A lysine on a loop of the target, a ParB/Sulfiredoxin domain-containing protein from Hyphomicrobiales, offers a positive charge beside a stretch of hydrophobic surface. A 119-residue nanobody is modelled against this site, and its variants are ranked here. All structures and binding effects come from computation, not measurement.

Target sequence: MPYCLLPPTDLIPTEEVDARHVLELEDQIARAEYWKVPITAHKDALFIMDGHHRLAVAKRLQLKALPVVLLDYESVRVEAWRLGETITPEAIFAMARSGRKFPAKTTRHFFAAPLPECAIPLNDLRRATPP

Starting binder: EVQLVESGGGLVKPGGSLRLSCAASGFTFSDYNMFWFRQAPGKEREFVSAILDDGDTFYADSVKGRFTISRDNAKNSLYLQMNSLRAEDTAVYYCVTLKREGGLRIKYWGQGTLVTVSS

In silico complex, binder last:
């Protein structure tokens, strides 16, 4: 499935991130100089399914756009990470609508097909108009 | 009421050019990022291009170097200049924006304009 390029500000995070993990991931991505794994988001509501730490990295790197795969819950299952908790798509919609966030590692999404890999130079994600 | 109305589609031979327009109303056009998507028969909708509220542009790999997105904020209009057209560019082209409503982003789509690239 193809990805689109969306500005980070159009995506809605629904989970908190671990600040130390964000810094480690930022270092990895900056050293690689390529964006390799697209973020997944709901096709209509634009909340993140997977990639909350990557969104935080993109904001720290001041990227203008990110590769995003848009999906729905007909093709994606979601479960809670923690035993004894229940997470449904409806709960995630409600969280996105409220502007609040689950604690880190609350939702776990399972995708029916492998996500496309991408190798987008970071400079292409920072750029305004091409020369 | 948000309205997006595409025009300029038609039949064109391979290698030809076509310019699409989208007239926007019902929102402050200059404050919003604008997008072109397309859908070929039997396929899913596909990202073509984006232009941000500050004028920055982004393109799908399949159209880079051939398509140019632009906007005219004074006319509330979005454009897509399509050059060096190929048969695989045949699709319905949609003008799209994401409007913040409450805590969500709501996608608004135009009705689409058909581009056919054929001998």

Numbering runs sequentially along each chain, without an antibody scheme. The lysine is target Lys64, which initially pairs with binder Asp54 and Asp56. Binder Phe35, Phe47 and Phe58 cover target Cys4 through Pro7, while CDR3 lies against target residues including Asp10, Leu46 and Arg97. Each round mutates the baseline, the best binder so far, and is judged against it.

## Round 1: position 54

Problem: Does p.Asp54Tyr reduce the binder's affinity for the target?

Solution: Yes, predicted affinity falls sharply. Asp54 in CDR2 forms a salt bridge with target Lys64, whereas the tyrosine variant cannot be placed reliably. A bulky, neutral ring is probably a poor substitute for that negative charge. The baseline stays.

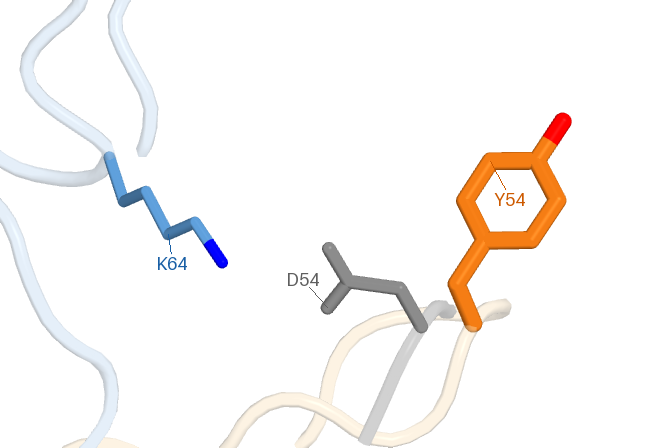
The p.Asp54Tyr site and target Lys64, with the old side chain gray, the new one orange and the target blue. Only one of the repeated predictions is pictured each time, with dashes for its possible hydrogen bonds; the text goes by what most predictions agree on, which may be fewer bonds.

## Round 2: position 33

Problem: Estimate whether p.Asn33Met improves, impairs or maintains binding.

Solution: It likely impairs binding severely, so the baseline holds. Asn33 in CDR1 hydrogen-bonds to target Asp10, and with methionine no convincing complex emerges. The longer side chain may not fit here.

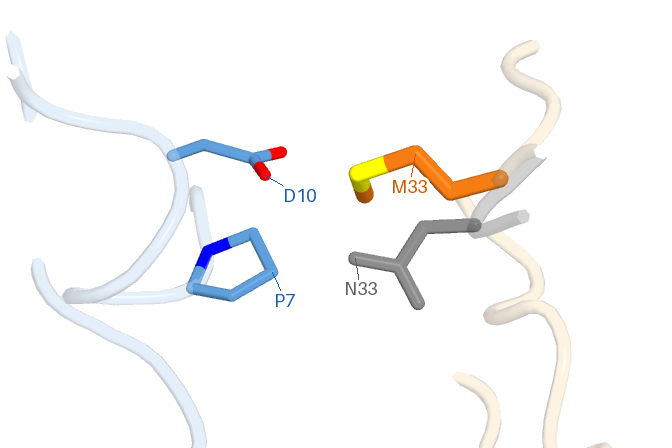
The p.Asn33Met site with target Pro7 and Asp10.

## Round 3: position 98

Problem: Does p.Leu98Ile render the binder less effective at binding the target?

Solution: No, it is predicted to be more effective, and Ile98 enters the baseline. Both isomers of this CDR3 residue rest against target Asp10 and Leu46. Elsewhere, binder Asn33 loses its hydrogen bond to target Asp10, and binder Leu104 loses contact with target Ala96. These changes do not explain the gain.

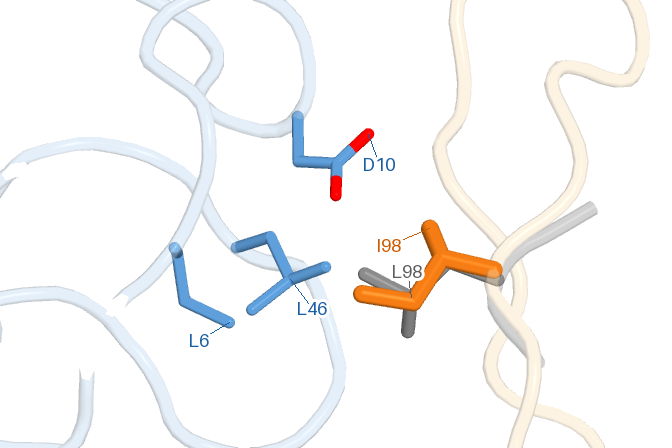
The p.Leu98Ile site with target Leu6, Asp10 and Leu46.

## Round 4: position 56

Problem: Would dropping p.Asp56Tyr from the panel mean missing a better binder?

Solution: No, drop it; computed binding declines steeply. Asp56 in CDR2 makes a salt bridge with target Lys64, while the tyrosine variant has no dependable binding arrangement. The large ring may be hard to accommodate.

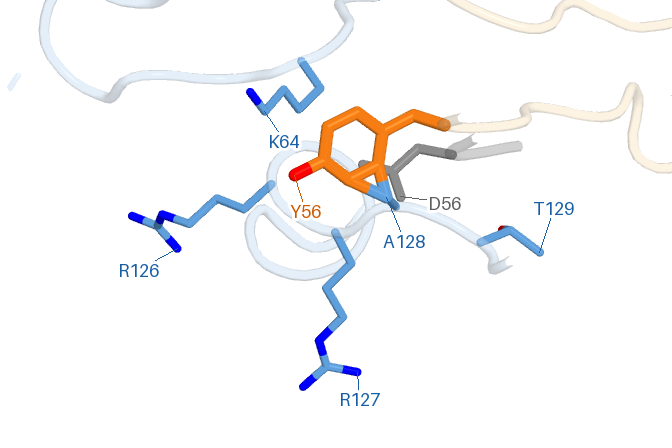
The p.Asp56Tyr site with target Lys64 and Arg126 through Thr129.

## Round 5: position 33

Problem: What happens to binding when the binder carries p.Asn33Gln?

Solution: Modelled binding deteriorates badly, so Asn33 stays. It now only grazes target Pro7 and Asp10, yet glutamine leaves the complex uncertain. Glutamine keeps the amide but, like methionine, is longer, which suggests limited room.

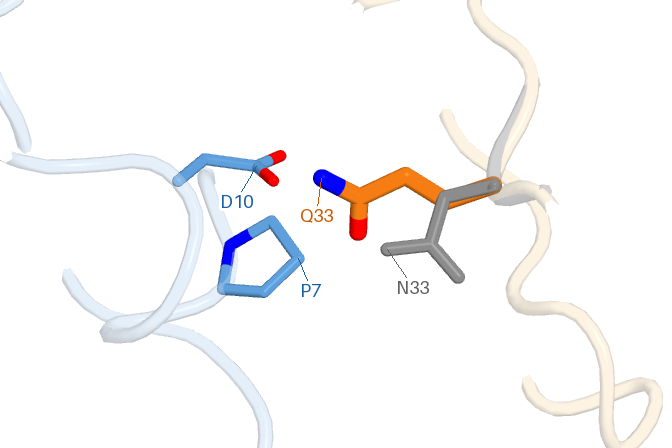
The p.Asn33Gln variant laid onto the baseline pose, with target Pro7 and Asp10.

## Round 6: position 105

Problem: Does p.Arg105Phe make this binder stickier to the target?

Solution: No, it is predicted to be far less sticky and is set aside. Arg105 in CDR3 hydrogen-bonds to the backbone of target Thr9 and lies against Asp10, Ile12 and Leu46. The variant finds no credible placement, perhaps because phenylalanine offers neither a charge nor a hydrogen-bond donor.

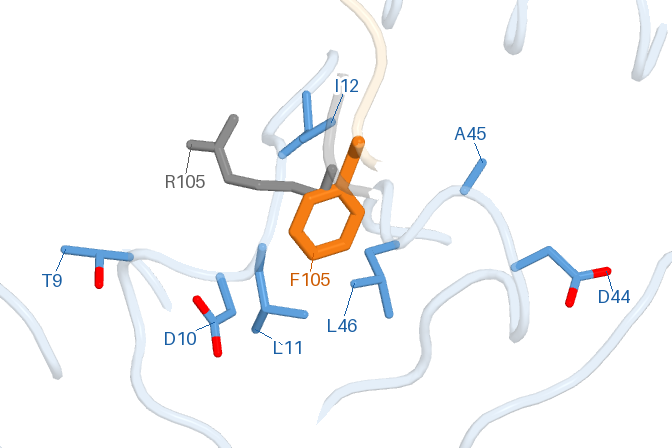
The p.Arg105Phe variant laid onto the baseline pose, with target Thr9, Asp10, Ile12 and Leu46.

## Round 7: position 50

Problem: Does p.Ala50Trp reduce the binder's affinity for the target?

Solution: Yes, computed affinity drops greatly, and Ala50 remains. This CDR2 residue just brushes target Leu5, and with tryptophan the binder's position is unresolved. A light contact need not imply a cavity, and the indole probably crowds the interface.

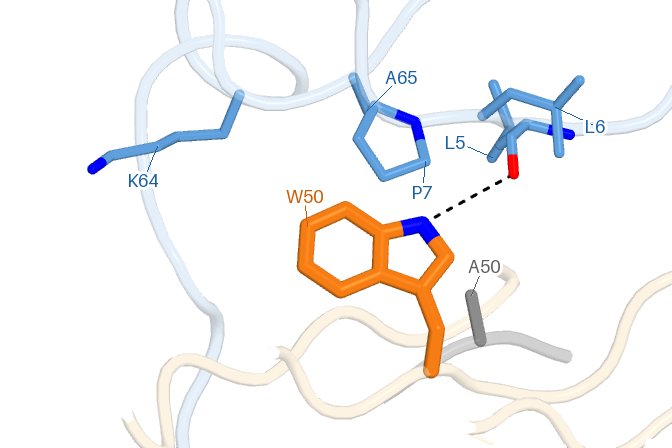
The p.Ala50Trp site with target Leu5, Leu6, Pro7, Lys64 and Ala65.

## Round 8: position 105

Problem: Estimate whether p.Arg105Thr improves, impairs or maintains binding.

Solution: It is expected to impair binding, so arginine stays. Threonine touches target Ala45 and Leu46 but gives up Thr9, Asp10 and Ile12, apparently for lack of reach. Binder Arg100 picks up contact with target Ile12, which does not seem to compensate.

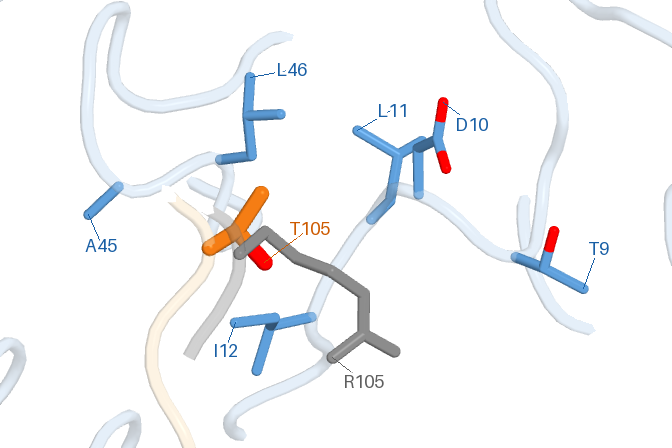
The p.Arg105Thr site with target Thr9 through Ile12, Ala45 and Leu46.

## Round 9: position 53

Problem: Does p.Asp53Arg render the binder less effective at binding the target?

Solution: No, it is modelled as more effective, and Arg53 joins Ile98 in the baseline. Neither residue at this CDR2 position touches the target consistently, so contacts offer no explanation. The charge reversal might act through loop shape or longer-range electrostatics.

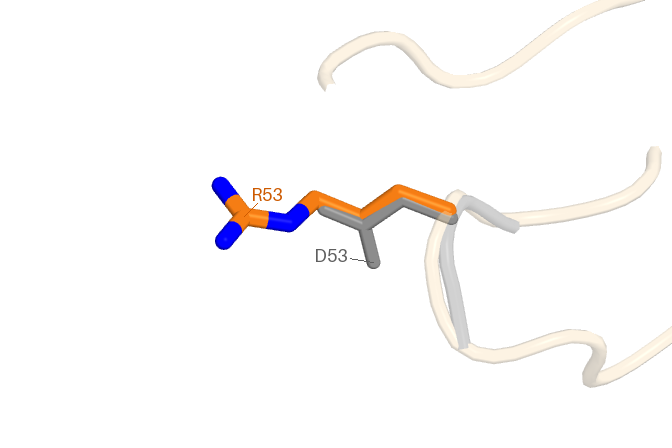
The p.Asp53Arg site, with no target residue near enough to draw.

## Round 10: position 56

Problem: Would leaving p.Asp56Asn off the panel mean missing a better binder?

Solution: No, leave it off; predicted binding is much weaker. Asp56 pairs with target Lys64 and rests on Ala128, whereas asparagine yields no trustworthy complex. The amide removes the charge while keeping similar bulk, possibly an unfavorable combination.

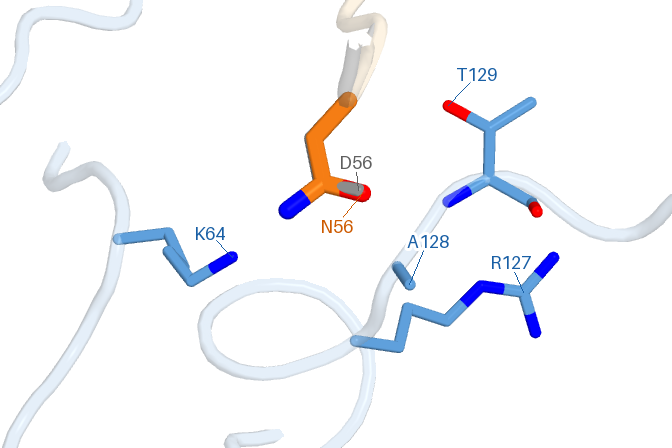
The p.Asp56Asn variant laid onto the baseline pose, with target Lys64 and Arg127 through Thr129.

## Round 11: position 107

Problem: What happens to binding when the binder carries p.Lys107Glu?

Solution: Computed binding deteriorates severely, so Lys107 is retained. This CDR3 lysine hydrogen-bonds to the backbone of target Lys43 and touches Leu46. The variant cannot be positioned with confidence, plausibly because glutamate cannot donate that bond and brings negative charge near target Asp44.

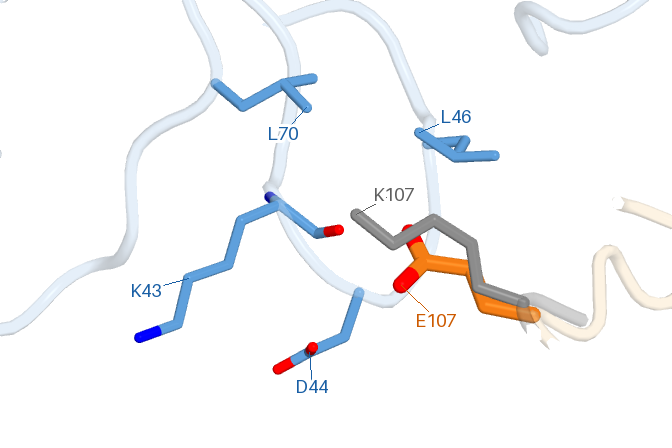
The p.Lys107Glu variant laid onto the baseline pose, with target Lys43, Asp44, Leu46 and Leu70.

## Round 12: position 104

Problem: Does p.Leu104Ser make this binder stickier to the target?

Solution: No, it is modelled as much less sticky, and the baseline stands. Leu104 in CDR3 leans on Arg97 in a target helix. Serine gives no reliable complex, probably because it offers too little nonpolar surface.

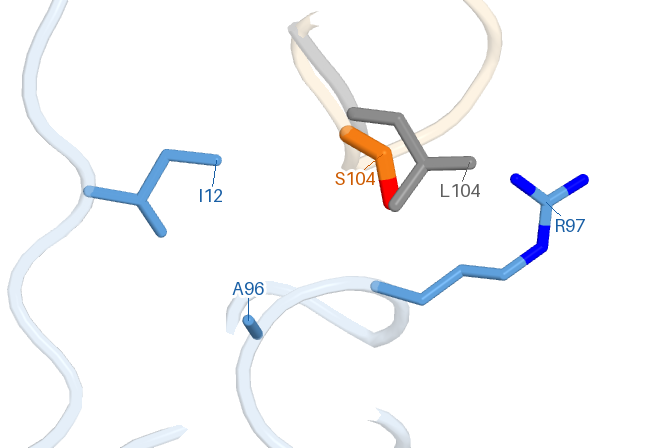
The p.Leu104Ser site with target Ile12, Ala96 and Arg97.

## Round 13: position 104

Problem: Does p.Leu104Gln reduce the binder's affinity for the target?

Solution: Yes, predicted affinity falls steeply, and leucine stays. Its contact with target Arg97 again gives way to an uncertain placement. Glutamine is nearer leucine's size than serine is, so bulk alone seems insufficient.

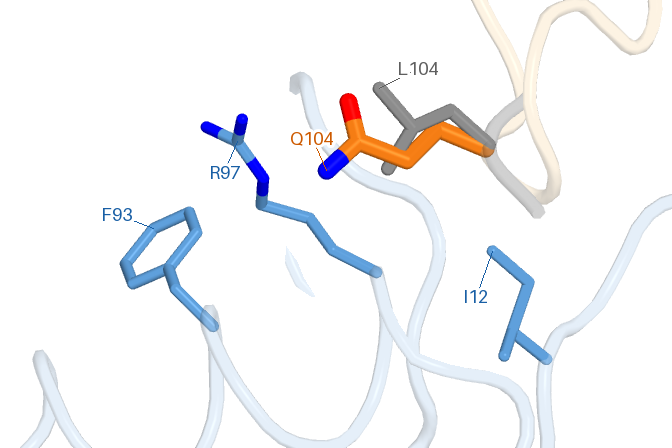
The p.Leu104Gln variant laid onto the baseline pose, with target Ile12, Phe93 and Arg97.

## Round 14: position 56

Problem: Estimate whether p.Asp56Ser improves, impairs or maintains binding.

Solution: It is expected to improve binding, and Ser56 joins the baseline. Serine gives up the salt bridge and only skims target Lys64 and Ala128. Meanwhile, binder Leu104 gains contact with target Ala45 and Ala96, and binder Lys107 leaves target Leu46. Being smaller than asparagine or tyrosine, serine may let the binder settle in a way that outweighs the lost charge.

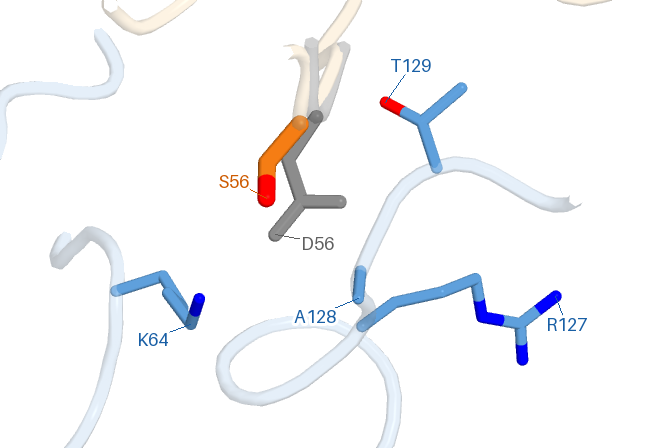
The p.Asp56Ser site with target Lys64 and Arg127 through Thr129.

## Round 15: position 55

Problem: Does p.Gly55Leu render the binder less effective at binding the target?

Solution: No, it is predicted to be about equally effective. Neither glycine nor leucine at this CDR2 position makes lasting contact with the target, so the added side chain presumably goes unused. The baseline keeps Gly55.

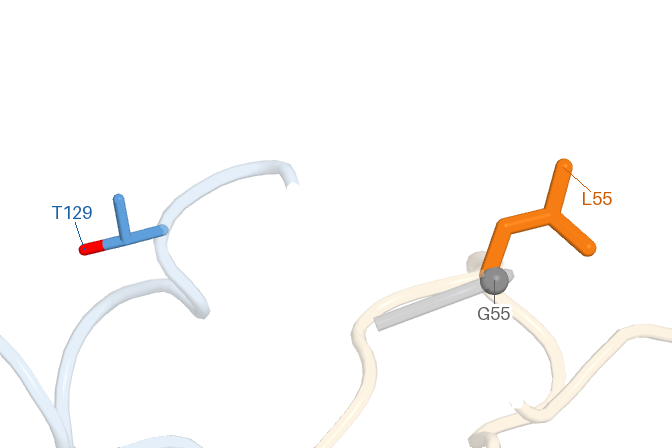
The p.Gly55Leu site with target Thr129.

## Round 16: position 105

Problem: Would dropping p.Arg105Gln from the panel mean missing a better binder?

Solution: No, drop it; modelled binding declines sharply. Glutamine keeps arginine's contacts and adds a hydrogen bond to the backbone of target Asp10. Binder Ser56 settles against target Ala128, and binder Thr57 forms a backbone hydrogen bond with target Thr129, though binder Leu52 leaves target Lys64. These contacts hardly explain so large a decline, but positive charge near Asp10, absent from every replacement tried, may matter.

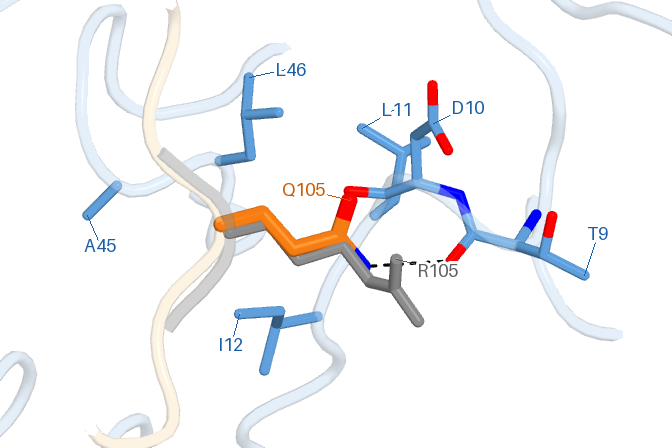
The p.Arg105Gln site with target Thr9 through Ile12, Ala45 and Leu46.

## Round 17: position 58

Problem: What happens to binding when the binder carries p.Phe58Tyr?

Solution: Predicted binding deteriorates greatly, so Phe58 stays. This CDR2 ring nestles among target Leu5, Lys64, Ala65 and Leu125, and tyrosine produces no convincing fit. Its hydroxyl may lack room or a polar partner there.

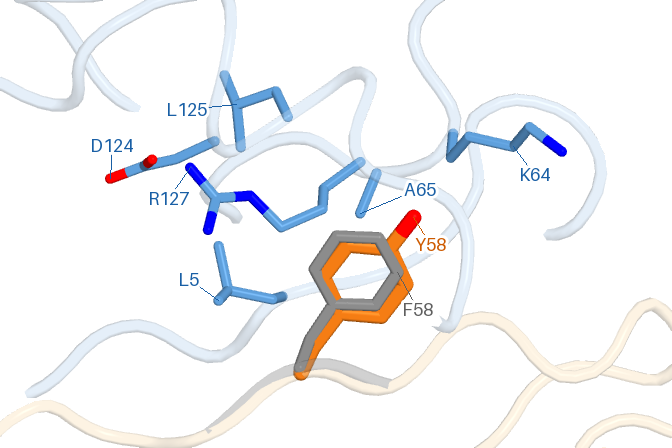
The p.Phe58Tyr variant laid onto the baseline pose, with target Leu5, Lys64, Ala65 and Leu125.

## Round 18: position 104

Problem: Does p.Leu104Ile make this binder stickier to the target?

Solution: No, it is computed to be far less sticky and is not kept. Leucine reaches target Ala45, Ala96 and Arg97, while isoleucine retains only Arg97, although binder Ser56 gains contact with target Ala128. Alongside the polar replacements, this suggests that leucine's shape matters as well as its hydrophobicity.

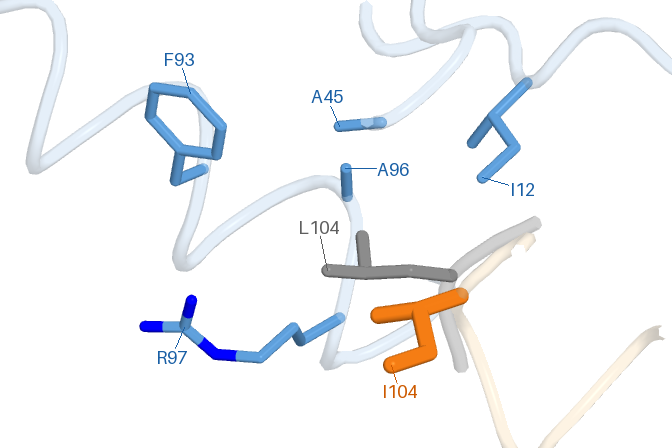
The p.Leu104Ile site with target Ile12, Ala45, Phe93, Ala96 and Arg97.

## What the predictions favor

The best design overall carries p.Asp53Arg/p.Asp56Ser/p.Leu98Ile. Its interface is modelled with confidence, and its predicted binding is far better than that of the starting binder.

Final binder: EVQLVESGGGLVKPGGSLRLSCAASGFTFSDYNMFWFRQAPGKEREFVSAILRDGSTFYADSVKGRFTISRDNAKNSLYLQMNSLRAEDTAVYYCVTIKREGGLRIKYWGQGTLVTVSS

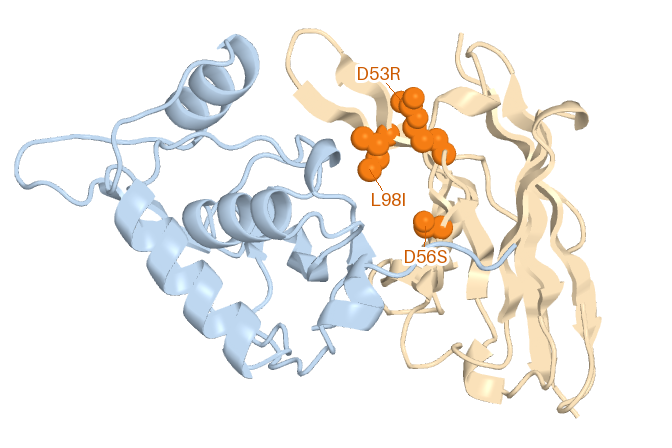
The final complex, with the target pale blue, the binder pale orange and the side chains of binder Arg53, Ser56 and Ile98 as orange spheres.

The predictions favor a hydrophobic binder face, with Phe35, Phe47, Leu52 and Phe58 covering target Cys4 through Pro7, and an acidic Asp54 beside it to meet target Lys64. Of that face, only position 58 is varied, and it prefers phenylalanine to tyrosine. In CDR3, they favor Ile98 against target Asp10 and Leu46, Leu104 against target Ala45, Ala96 and Arg97, and the long, positive Arg105 and Lys107 donating hydrogen bonds to the target backbone. Away from the firm contacts, they prefer a small serine at binder position 56 and, for unclear reasons, arginine at 53.

They disfavor larger side chains at binder positions 33 and 50, tyrosine at 54, 56 or 58, asparagine at 56, and loss of positive charge at 105 or 107. At 104, they argue against both polar side chains and a change of branching.